# Comparing antibody variants against a Borreliaceae cytosolic protein

The target is a cytosolic protein from Borreliaceae: MKEYYSLDLIFFSFNDNLIDRGILEYSTEPNIMAKASTEDRNFPIPSFRDPRTVVHIFDLEVSKGSFDYKLLTKLSNEQFYGNLSKAQKLKRLVFNDQMGLKIISNSAFFAEIPTRKYSADNDTVKFTIHAINCDVEKAS

The starting antibody Fv, with its heavy and light chains each numbered sequentially: VH: QVQLVQSGAEVKKPGASVKVSCKAFGYISSRDLIHWVRQAPGQGLEWVGWISLGNGETKYAQKFQGRVTMTRDTSISTAYMELSRLRSDDTAVYYCAREDRDRPPNIIDVWGQGTMVTVSS VL: DIQMTQSPSSVSASVGDRVTIACRASQDVDDDLNWYQQRPGKAPQLLIYAADNLESGVPSRFSGSGSGTDFTLTINSLQPEDFATYYCQQGLFSPPTFGGGTKLEIK

Predicted complex (target, then binder):
């Protein structure tokens, strides 16, 4: 069975600003749920990752000159070059894919200096946002 | 042509709650936001919050956090704002207004007629 | 929150006059500045969006200019229906914030 996906159903806000005009990728770091280890002796022992240790990563690719580019650039520059305290750098993030995954954090921030792509067709900028201390809802 | 029609005026006592409705006529996208903005007598415009019509997500101004609840019923194209623990300084006209998400953010292009809420003992 | 300051708070003018209203943002909001007209007893109506774009149906005697922190609304050849209160509003940062308003009165 094929499930249909529409970008109109994705909800993403950062610093309470709705971002809906670019390409959004969601991932986690680390993406390993479990591993076997032989750290001592001769026996592999499984270990399981505590879900609370996972960083949630949102990659936003937007066109230069778009509204979201202007907004994200100003916020990113404020974090990196501005005079914010550590607490003031942490922002609220809400993500809801409307397919059973919802993520809320009050501790989201830009993790990287924005990456620029230059091409004959389109110039884009990639912003990478990490969210920690997330509340994660999943469909049951 | 989009039109927003709000419920009628309300008179309430301090400590009560009020629920204002905002019915949309014409085309409204599920991506669109309904903002609520109030105006006390003789005063300027004060933003209360917004609700997404498609998914029901909300954002409230910090001043109203804990006292305001915004909901919607997509089957009748209606948004609601409920304000609780009313005080006399909540006396104002409450407007609902549409943000078209196909335009740049925070352009509020269609306004309801307003609902007067009077809080007096 | 971005503070929006309008000046003057009121202005008296005659039909046919040219009127200019100023709006200042507490920080750079690029060109994401909107203007609303509110006639007495009525809801606000969008007049100008993104600093200098007229909303559909708005007479050409209205114009907007500015970027960054300083913006103006200009009404050329004032008409009787233009006596109202005018609000600026920044739209770059959440929450959207409004100026205190400028009341335009008949002299």
């Amino acid at each position: 069975m094929k499930e249909y996906y529409s970008l109109d159903l994705i909800f993403f806000s950062f610093n309470d600003n709705l971002i809906d005009r670019g390409i959004l990728e969601y991932s986690t770091e680390p993406n390993i749920m479990a591993k076997a280890s032989t750290e001592d002796r001769n026996f592999p022992i499984p270990s399981f990752r505590d879900p609370r240790t996972v960083v949630h990563i949102f990659d936003l690719e937007v066109s230069k000159g778009s509204f979201d580019y202007k907004l994200l650039t100003k916020l990113s520059n404020e974090q990196f070059y501005g005079n914010l305290s550590k607490a003031q750098k942490l922002k609220r993030l809400v993500f809801n894919d409307q397919m059973g995954l919802k993520i809320i954090s009050n501790s989201a921030f830009f993790a990287e200096i924005p990456t620029r792509k230059y091409s004959a067709d389109n110039d884009t900028v990639k912003f990478t946002i990490h969210a920690i201390n997330c509340d994660v809802e999943k469909a049951s | 042509q989009v039109q927003l029609v709000q419920s009628g005026a309300e008179v309430k006592k301090p400590g009560a709650s009020v629920k204002v409705s905002c019915k949309a006529f014409g085309y409204i996208s599920s991506r669109d936001l309904i903002h609520w903005v109030r105006q006390a007598p003789g005063q300027g415009l004060e933003w209360v919050g917004w609700i997404s019509l498609g998914n029901g997500e909300t954002k409230y101004a910090q001043k109203f956090q804990g006292r305001v609840t915004m909901t919607r019923d997509t089957s009748i194209s209606t948004a609601y704002m409920e304000l609780s623990r009313l005080r006399s300084d909540d006396t104002a006209v409450y407007y609902c207004a549409r943000e078209d998400r196909d335009r740049p953010p925070n352009i509020i292009d269609v306004w309801g007629q307003g609902t007067m809420v009077t809080v007096s003992s | 929150d971005i503070q929006m300051t309008q000046s003057p708070s009121s202005v008296s003018a005659s039909v046919g006059d040219r009127v200019t209203i100023a709006c200042r943002a507490s920080q750079d909001v690029d060109d994401d500045l909107n203007w609303y007209q509110q006639r007495p007893g009525k809801a606000p109506q969008l007049l100008i969006y993104a600093a200098d774009n007229l909303e559909s149906g708005v007479p050409s005697r209205f114009s907007g200019s500015g970027s960054g922190t300083d913006f103006t609304l200009t009404i050329n050849s004032l008409q009787p229906e233009d006596f109202a209160t005018y609000y600026c509003q920044q739209g770059l940062f959440s929450p959207p914030t409004f100026g205190g308003g400028t009341k335009l009165e008949i002299k």

Every structure and binding outcome here comes from computation rather than experiment.

## Trial 1: heavy R103W and light L92Q

Heavy R103 makes a backbone hydrogen bond to target R21, while light L92 rests against target F67, L71 and K74. Swapping in tryptophan and glutamine, respectively, leaves the antibody a weaker predicted binder, so the starting design remains the incumbent.

The variant has no reliable pose. Polar glutamine may suit that greasy helical patch poorly, but either substitution could be responsible.

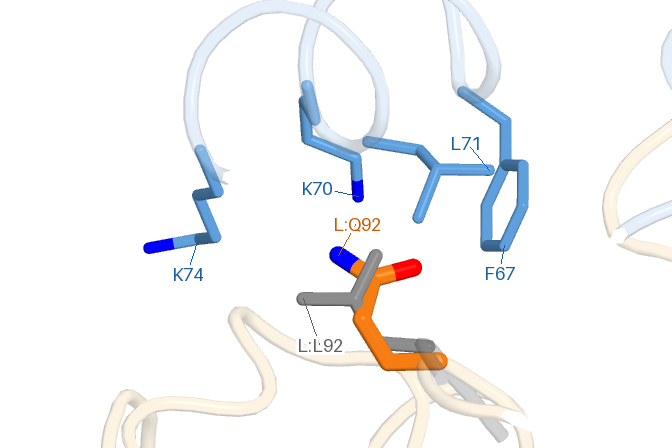
Light L92Q laid onto the earlier pose, with the old side chain in gray, the new one in orange and target F67, K70, L71 and K74 in blue. The close-ups each come from a single predicted structure, whose polar contacts are dashed; the text counts only contacts that most of the models share.

## Trial 2: heavy R101Y and heavy P105Y

Heavy R101 touches target L18, forms a salt bridge with D20 and makes a backbone hydrogen bond to R21. Heavy P105 lies against target R21 and F67. Compared with the incumbent, tyrosine at both positions produces looser predicted binding, and neither is kept.

The model cannot place this variant with confidence. The lost positive charge and the added bulk are both plausible causes.

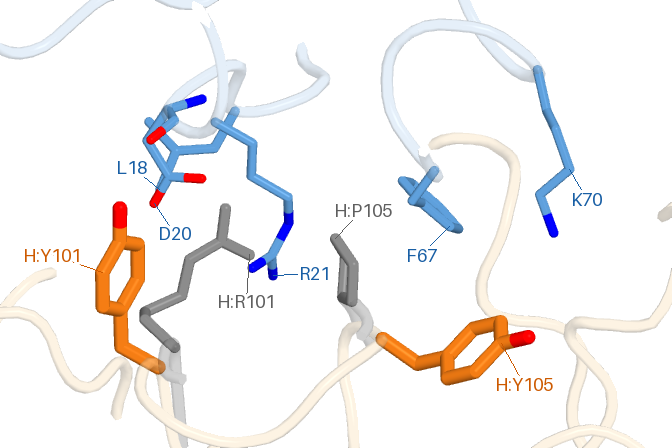
Heavy R101Y and P105Y laid onto the earlier pose, near target L18, D20, R21 and F67.

## Trial 3: heavy N55F

Heavy N55, in CDR-H2, touches only target F11. The predicted affinity of the phenylalanine variant comes out far ahead, and it becomes the incumbent.

The ring reaches target L9, I10, F11 and Q98. Nearby, heavy W50 picks up target L18 and heavy S52 meets target F11. The likely benefit is that a nonpolar side chain covers this largely hydrophobic surface better than a small polar amide does.

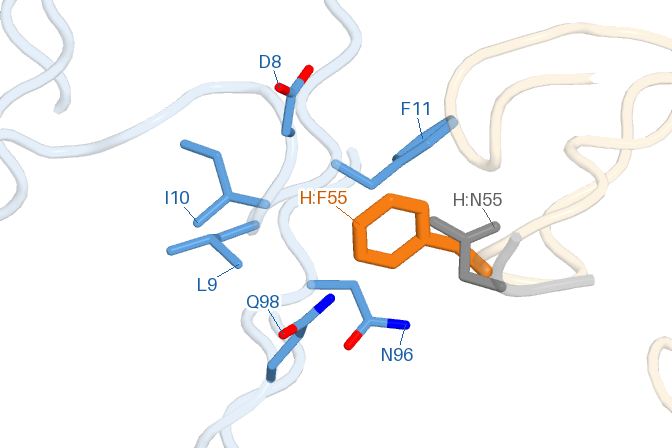
Heavy N55F beside target L9, I10, F11 and Q98.

## Trial 4: heavy F55L and light F93W

Leucine replaces heavy F55 on the patch around target F11, and tryptophan replaces light F93, which leans on target L71 and K74. Against the incumbent, the pair likely loses on predicted binding by a wide margin and is dropped.

No trustworthy pose emerges. Leucine preserves hydrophobic character, so crowding by the larger tryptophan is one possibility, though the effects cannot be separated.

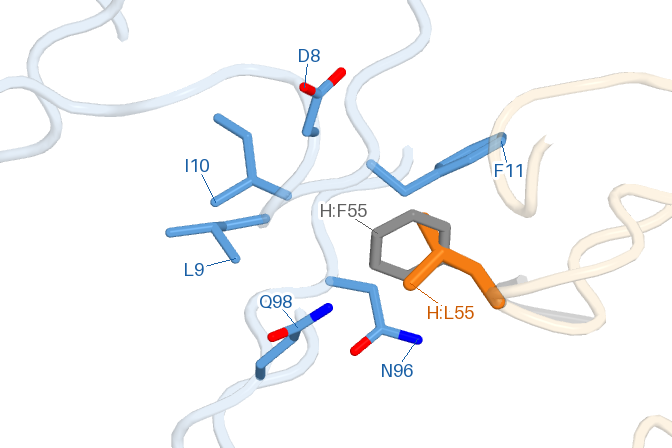
Heavy F55L laid onto the earlier pose, near target L9, I10, F11 and Q98.

## Trial 5: heavy R103W and light S94D

Heavy R103 has its backbone hydrogen bond to target R21. Light S94 nestles against target D16 and N17 and hydrogen-bonds to both. Together, the substitutions weaken predicted binding, and the incumbent stays.

Heavy W103 only grazes target R21. Light D94 keeps the bond to target N17 but loses the one to the D16 backbone, and it puts an acid beside an acid. The lost bonds and charge repulsion could each contribute.

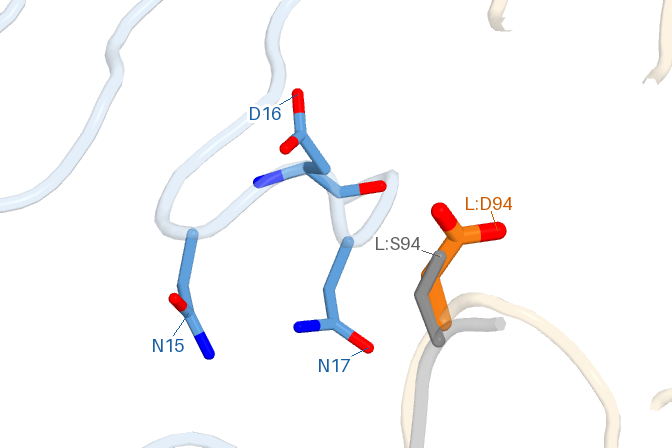
Light S94D beside target N15, D16 and N17.

## Trial 6: heavy E57D and heavy P105H

Heavy E57 contacts target F11 and V94, hydrogen-bonds to N96 and pairs with the charge of K102. Heavy P105 sits on target R21 and F67. Relative to the incumbent, these substitutions do not appreciably alter the modelled association, and they are not carried forward.

The shorter heavy D57 retains target F11 and the salt bridge but loses V94 and N96. Heavy H105 merely brushes the target, while heavy N106 gains a hydrogen bond to target R21 and contact with F67. Gains and losses may cancel.

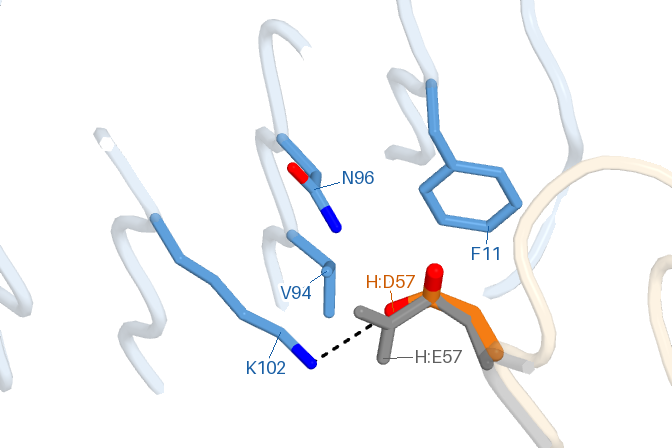
Heavy E57D beside target F11, V94, N96 and K102.

## Trial 7: heavy F55V and light F93Y

Heavy F55 covers target L9, I10, F11 and Q98, and light F93 meets target L71 and K74. Valine and tyrosine in their places leave the antibody about as good a predicted binder, so the incumbent holds.

Heavy V55 touches target F11, N96 and Q98, while light Y93 keeps only target L71. This suggests that heavy position 55 can manage with a nonaromatic hydrophobic residue, and it casts more suspicion on light F93W in trial 4.

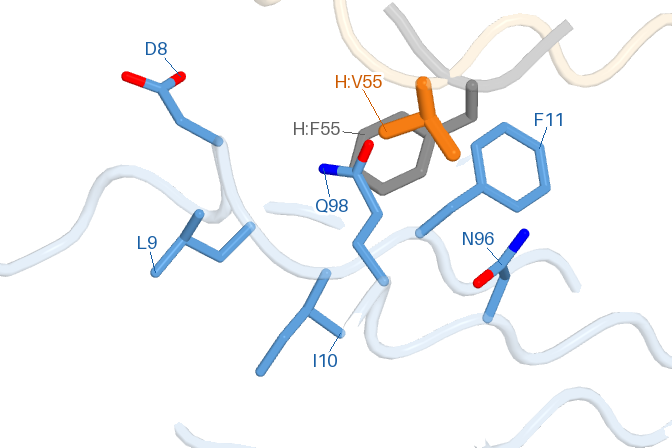
Heavy F55V beside target L9, I10, F11, N96 and Q98.

## Trial 8: heavy E57W and heavy T58W

Heavy E57 engages target F11, V94, N96 and K102, whereas heavy T58 scarcely reaches target R92. Compared with the incumbent, tryptophan at both produces far looser predicted binding, and the pair is set aside.

The pose is too uncertain to read. Adjacent bulky rings might crowd the interface or distort CDR-H2.

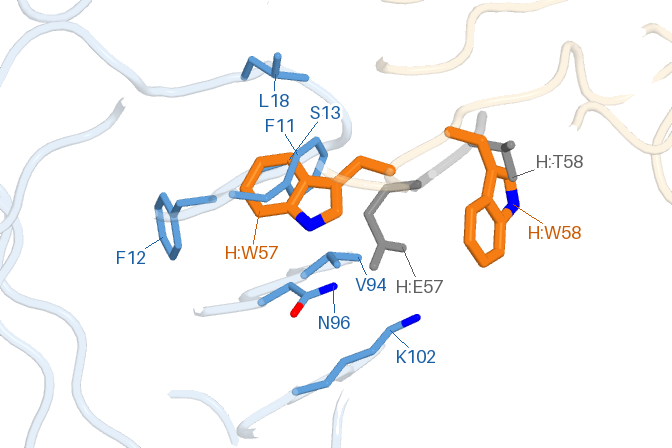
Heavy E57W and T58W laid onto the earlier pose, near target F11, V94, N96 and K102.

## Trial 9: heavy R101H

Heavy R101 lies against target L18, hydrogen-bonds to its backbone and forms a salt bridge with D20. It also makes a backbone hydrogen bond to target R21, despite their like charges. The histidine variant's predicted affinity comes out far behind, so arginine stays.

Heavy H101 hardly reaches target D20 or R21, and heavy W50, F55 and P105 lose some packing too. Histidine is shorter and mostly uncharged, so arginine's reach and charge probably anchor this target loop. That reading also fits trial 2.

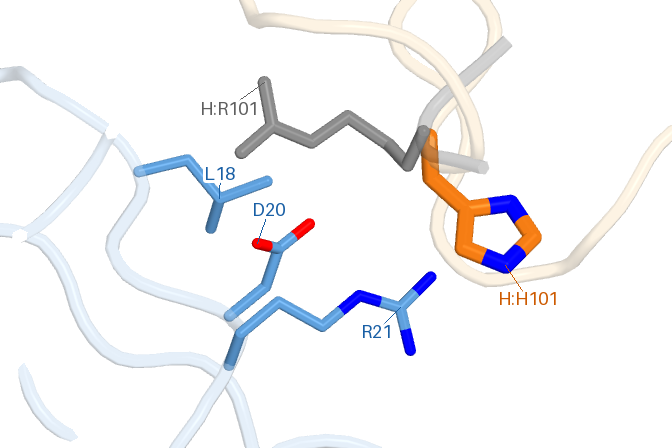
Heavy R101H beside target L18, D20 and R21.

## Trial 10: light S94G

Light S94 touches target D16 and N17, with a hydrogen bond to each. Against the incumbent, glycine likely ties on predicted binding and is not adopted.

At this position only the backbone hydrogen bond to target N17 survives, so the serine side chain appears dispensable. The decline in trial 5 therefore more plausibly reflects the added acid or heavy R103W than the missing hydroxyl.

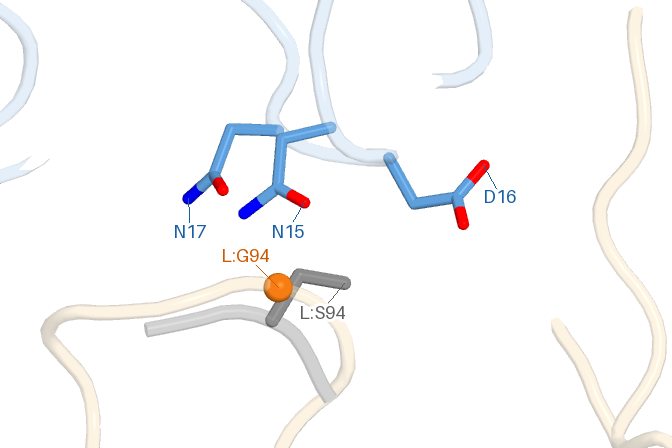
Light S94G beside target N15, D16 and N17.

## Trial 11: heavy P104E and heavy P105H

In CDR-H3, heavy P104 skims target R21, and heavy P105 rests on target R21 and F67. Replacing them with glutamate and histidine improves predicted binding, and both join heavy F55 in the new incumbent.

Both new residues touch the target only lightly. Heavy N106 gains a hydrogen bond to target R21 and packing with F67, while heavy R101 loses its backbone bond to R21. The same heavy N106 contacts appear in trials 5 and 6 without an improvement, so contacts alone do not explain the result. An acid near target R21, or a loop freed of both prolines, may help.

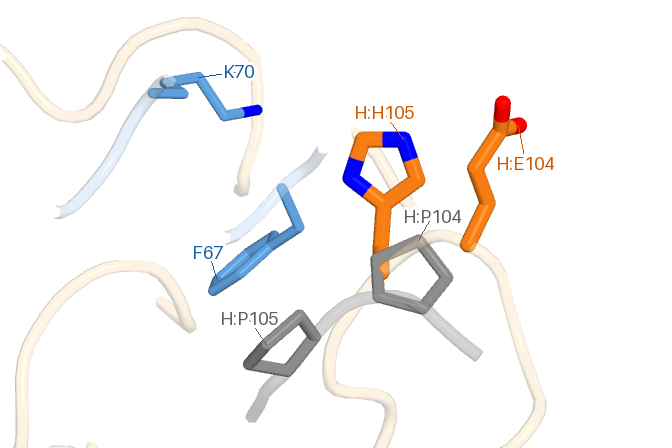
Heavy P104E and P105H near target F67 and K70, with the old binder laid onto the new pose.

## Trial 12: heavy E57H

Heavy E57 still touches target F11 and V94, bonds to N96 and forms its salt bridge with K102. Relative to the incumbent, histidine leaves the modelled association essentially unchanged, and glutamate remains.

Heavy H57 keeps the packing and the hydrogen bond, but simply rests against target K102. The salt bridge seems replaceable, perhaps because ring packing compensates.

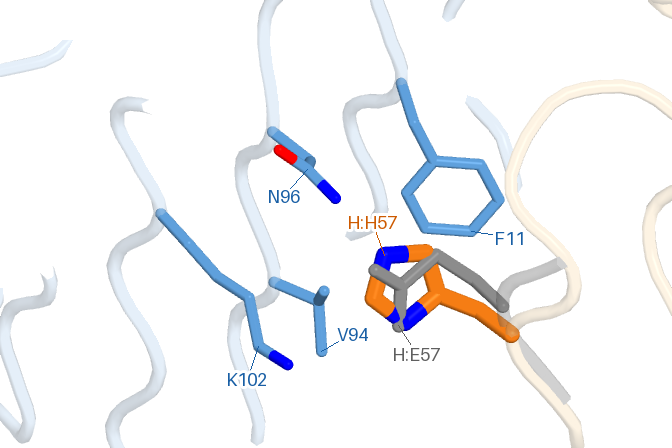
Heavy E57H beside target F11, V94, N96 and K102.

## Trial 13: heavy S52H and light D32E

Heavy S52 touches target F11. Light D32 lies against target F67 and forms a salt bridge with K70. Histidine and glutamate in their places leave the antibody a stronger predicted binder, and this variant becomes the incumbent.

Heavy H52 spans target F11 and L18, while light E32 keeps the same partners. Elsewhere, heavy R31 gains a hydrogen bond to the target D20 backbone, heavy H105 gains a backbone bond to target R21, and light D30 loses its salt bridge with target K70. Fuller coverage of the hydrophobic patch is a plausible explanation, but neither substitution is tested alone.

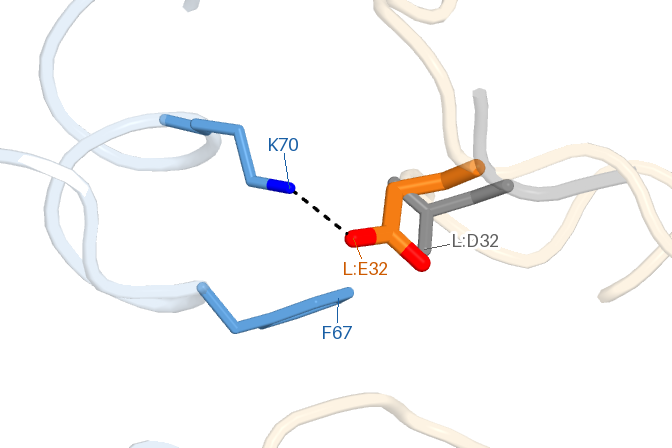
Light D32E beside target F67 and K70.

## Trial 14: heavy E57W

Heavy E57 now touches target F11, bonds to N96 and pairs with K102. Compared with the incumbent, tryptophan produces roughly equivalent predicted binding and is not kept.

Heavy W57 spreads over target F11, V94, N96, K102 and I104 and retains the hydrogen bond. Broader packing may offset the lost salt bridge. This tolerance points to heavy T58W, or the combination, as the trouble in trial 8, although the surrounding design has since changed.

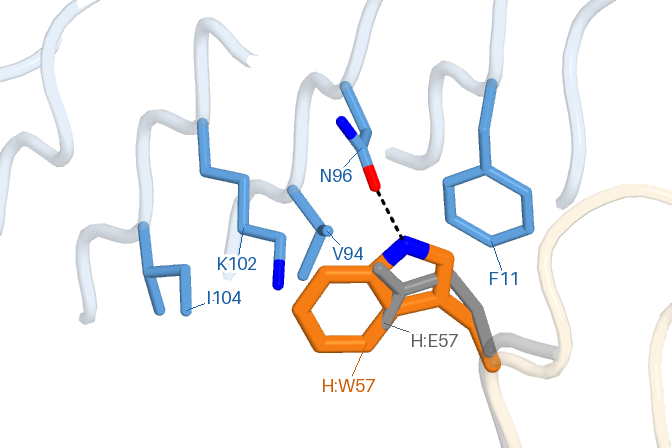
Heavy E57W beside target F11, V94, N96, K102 and I104.

## The resulting design

The best design of the series carries heavy S52H, N55F, P104E and P105H, plus light D32E. Its predicted binding is far better than the starting design's, and its interface is modelled with confidence.

Its sequence is: VH: QVQLVQSGAEVKKPGASVKVSCKAFGYISSRDLIHWVRQAPGQGLEWVGWIHLGFGETKYAQKFQGRVTMTRDTSISTAYMELSRLRSDDTAVYYCAREDRDREHNIIDVWGQGTMVTVSS VL: DIQMTQSPSSVSASVGDRVTIACRASQDVDDELNWYQQRPGKAPQLLIYAADNLESGVPSRFSGSGSGTDFTLTINSLQPEDFATYYCQQGLFSPPTFGGGTKLEIK

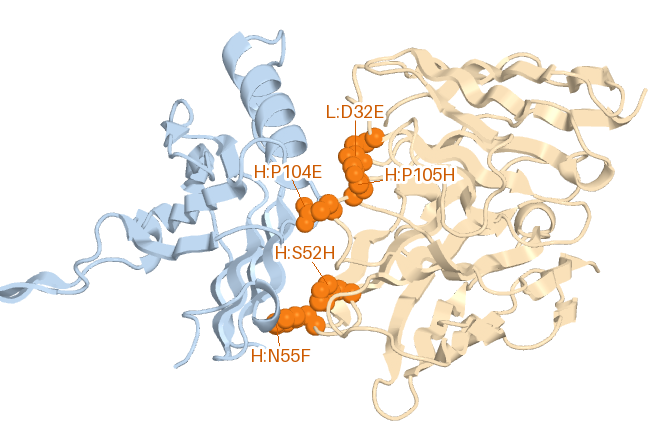
The final complex, with the target in pale blue, the binder in pale orange and the side chains that differ from the start as orange spheres.

## What this target wants from a binder

The predictions favor covering the hydrophobic surface around target F11 and L18, here with heavy L33, W50, H52 and F55. The clearest gain comes from a nonpolar side chain at heavy position 55, with phenylalanine the best supported.

They also favor a long, positive side chain at heavy position 101, facing target D20. In the final model, heavy R31 and K59 add salt bridges to target D20 and D16, respectively. Acidic light residues 28, 30, 31 and 32 meet target K70 and K74, while hydrophobic light L92 and F93 cover the helix around target L71. In CDR-H3, heavy E104 and H105 together are preferred to the prolines.

Heavy position 57 accepts acidic or aromatic side chains, and light position 94 accepts serine or glycine. The predictions argue against replacing heavy R101. More tentatively, because they appear only in losing pairs, they discourage heavy T58W, R103W and P105Y, and light L92Q, F93W and S94D.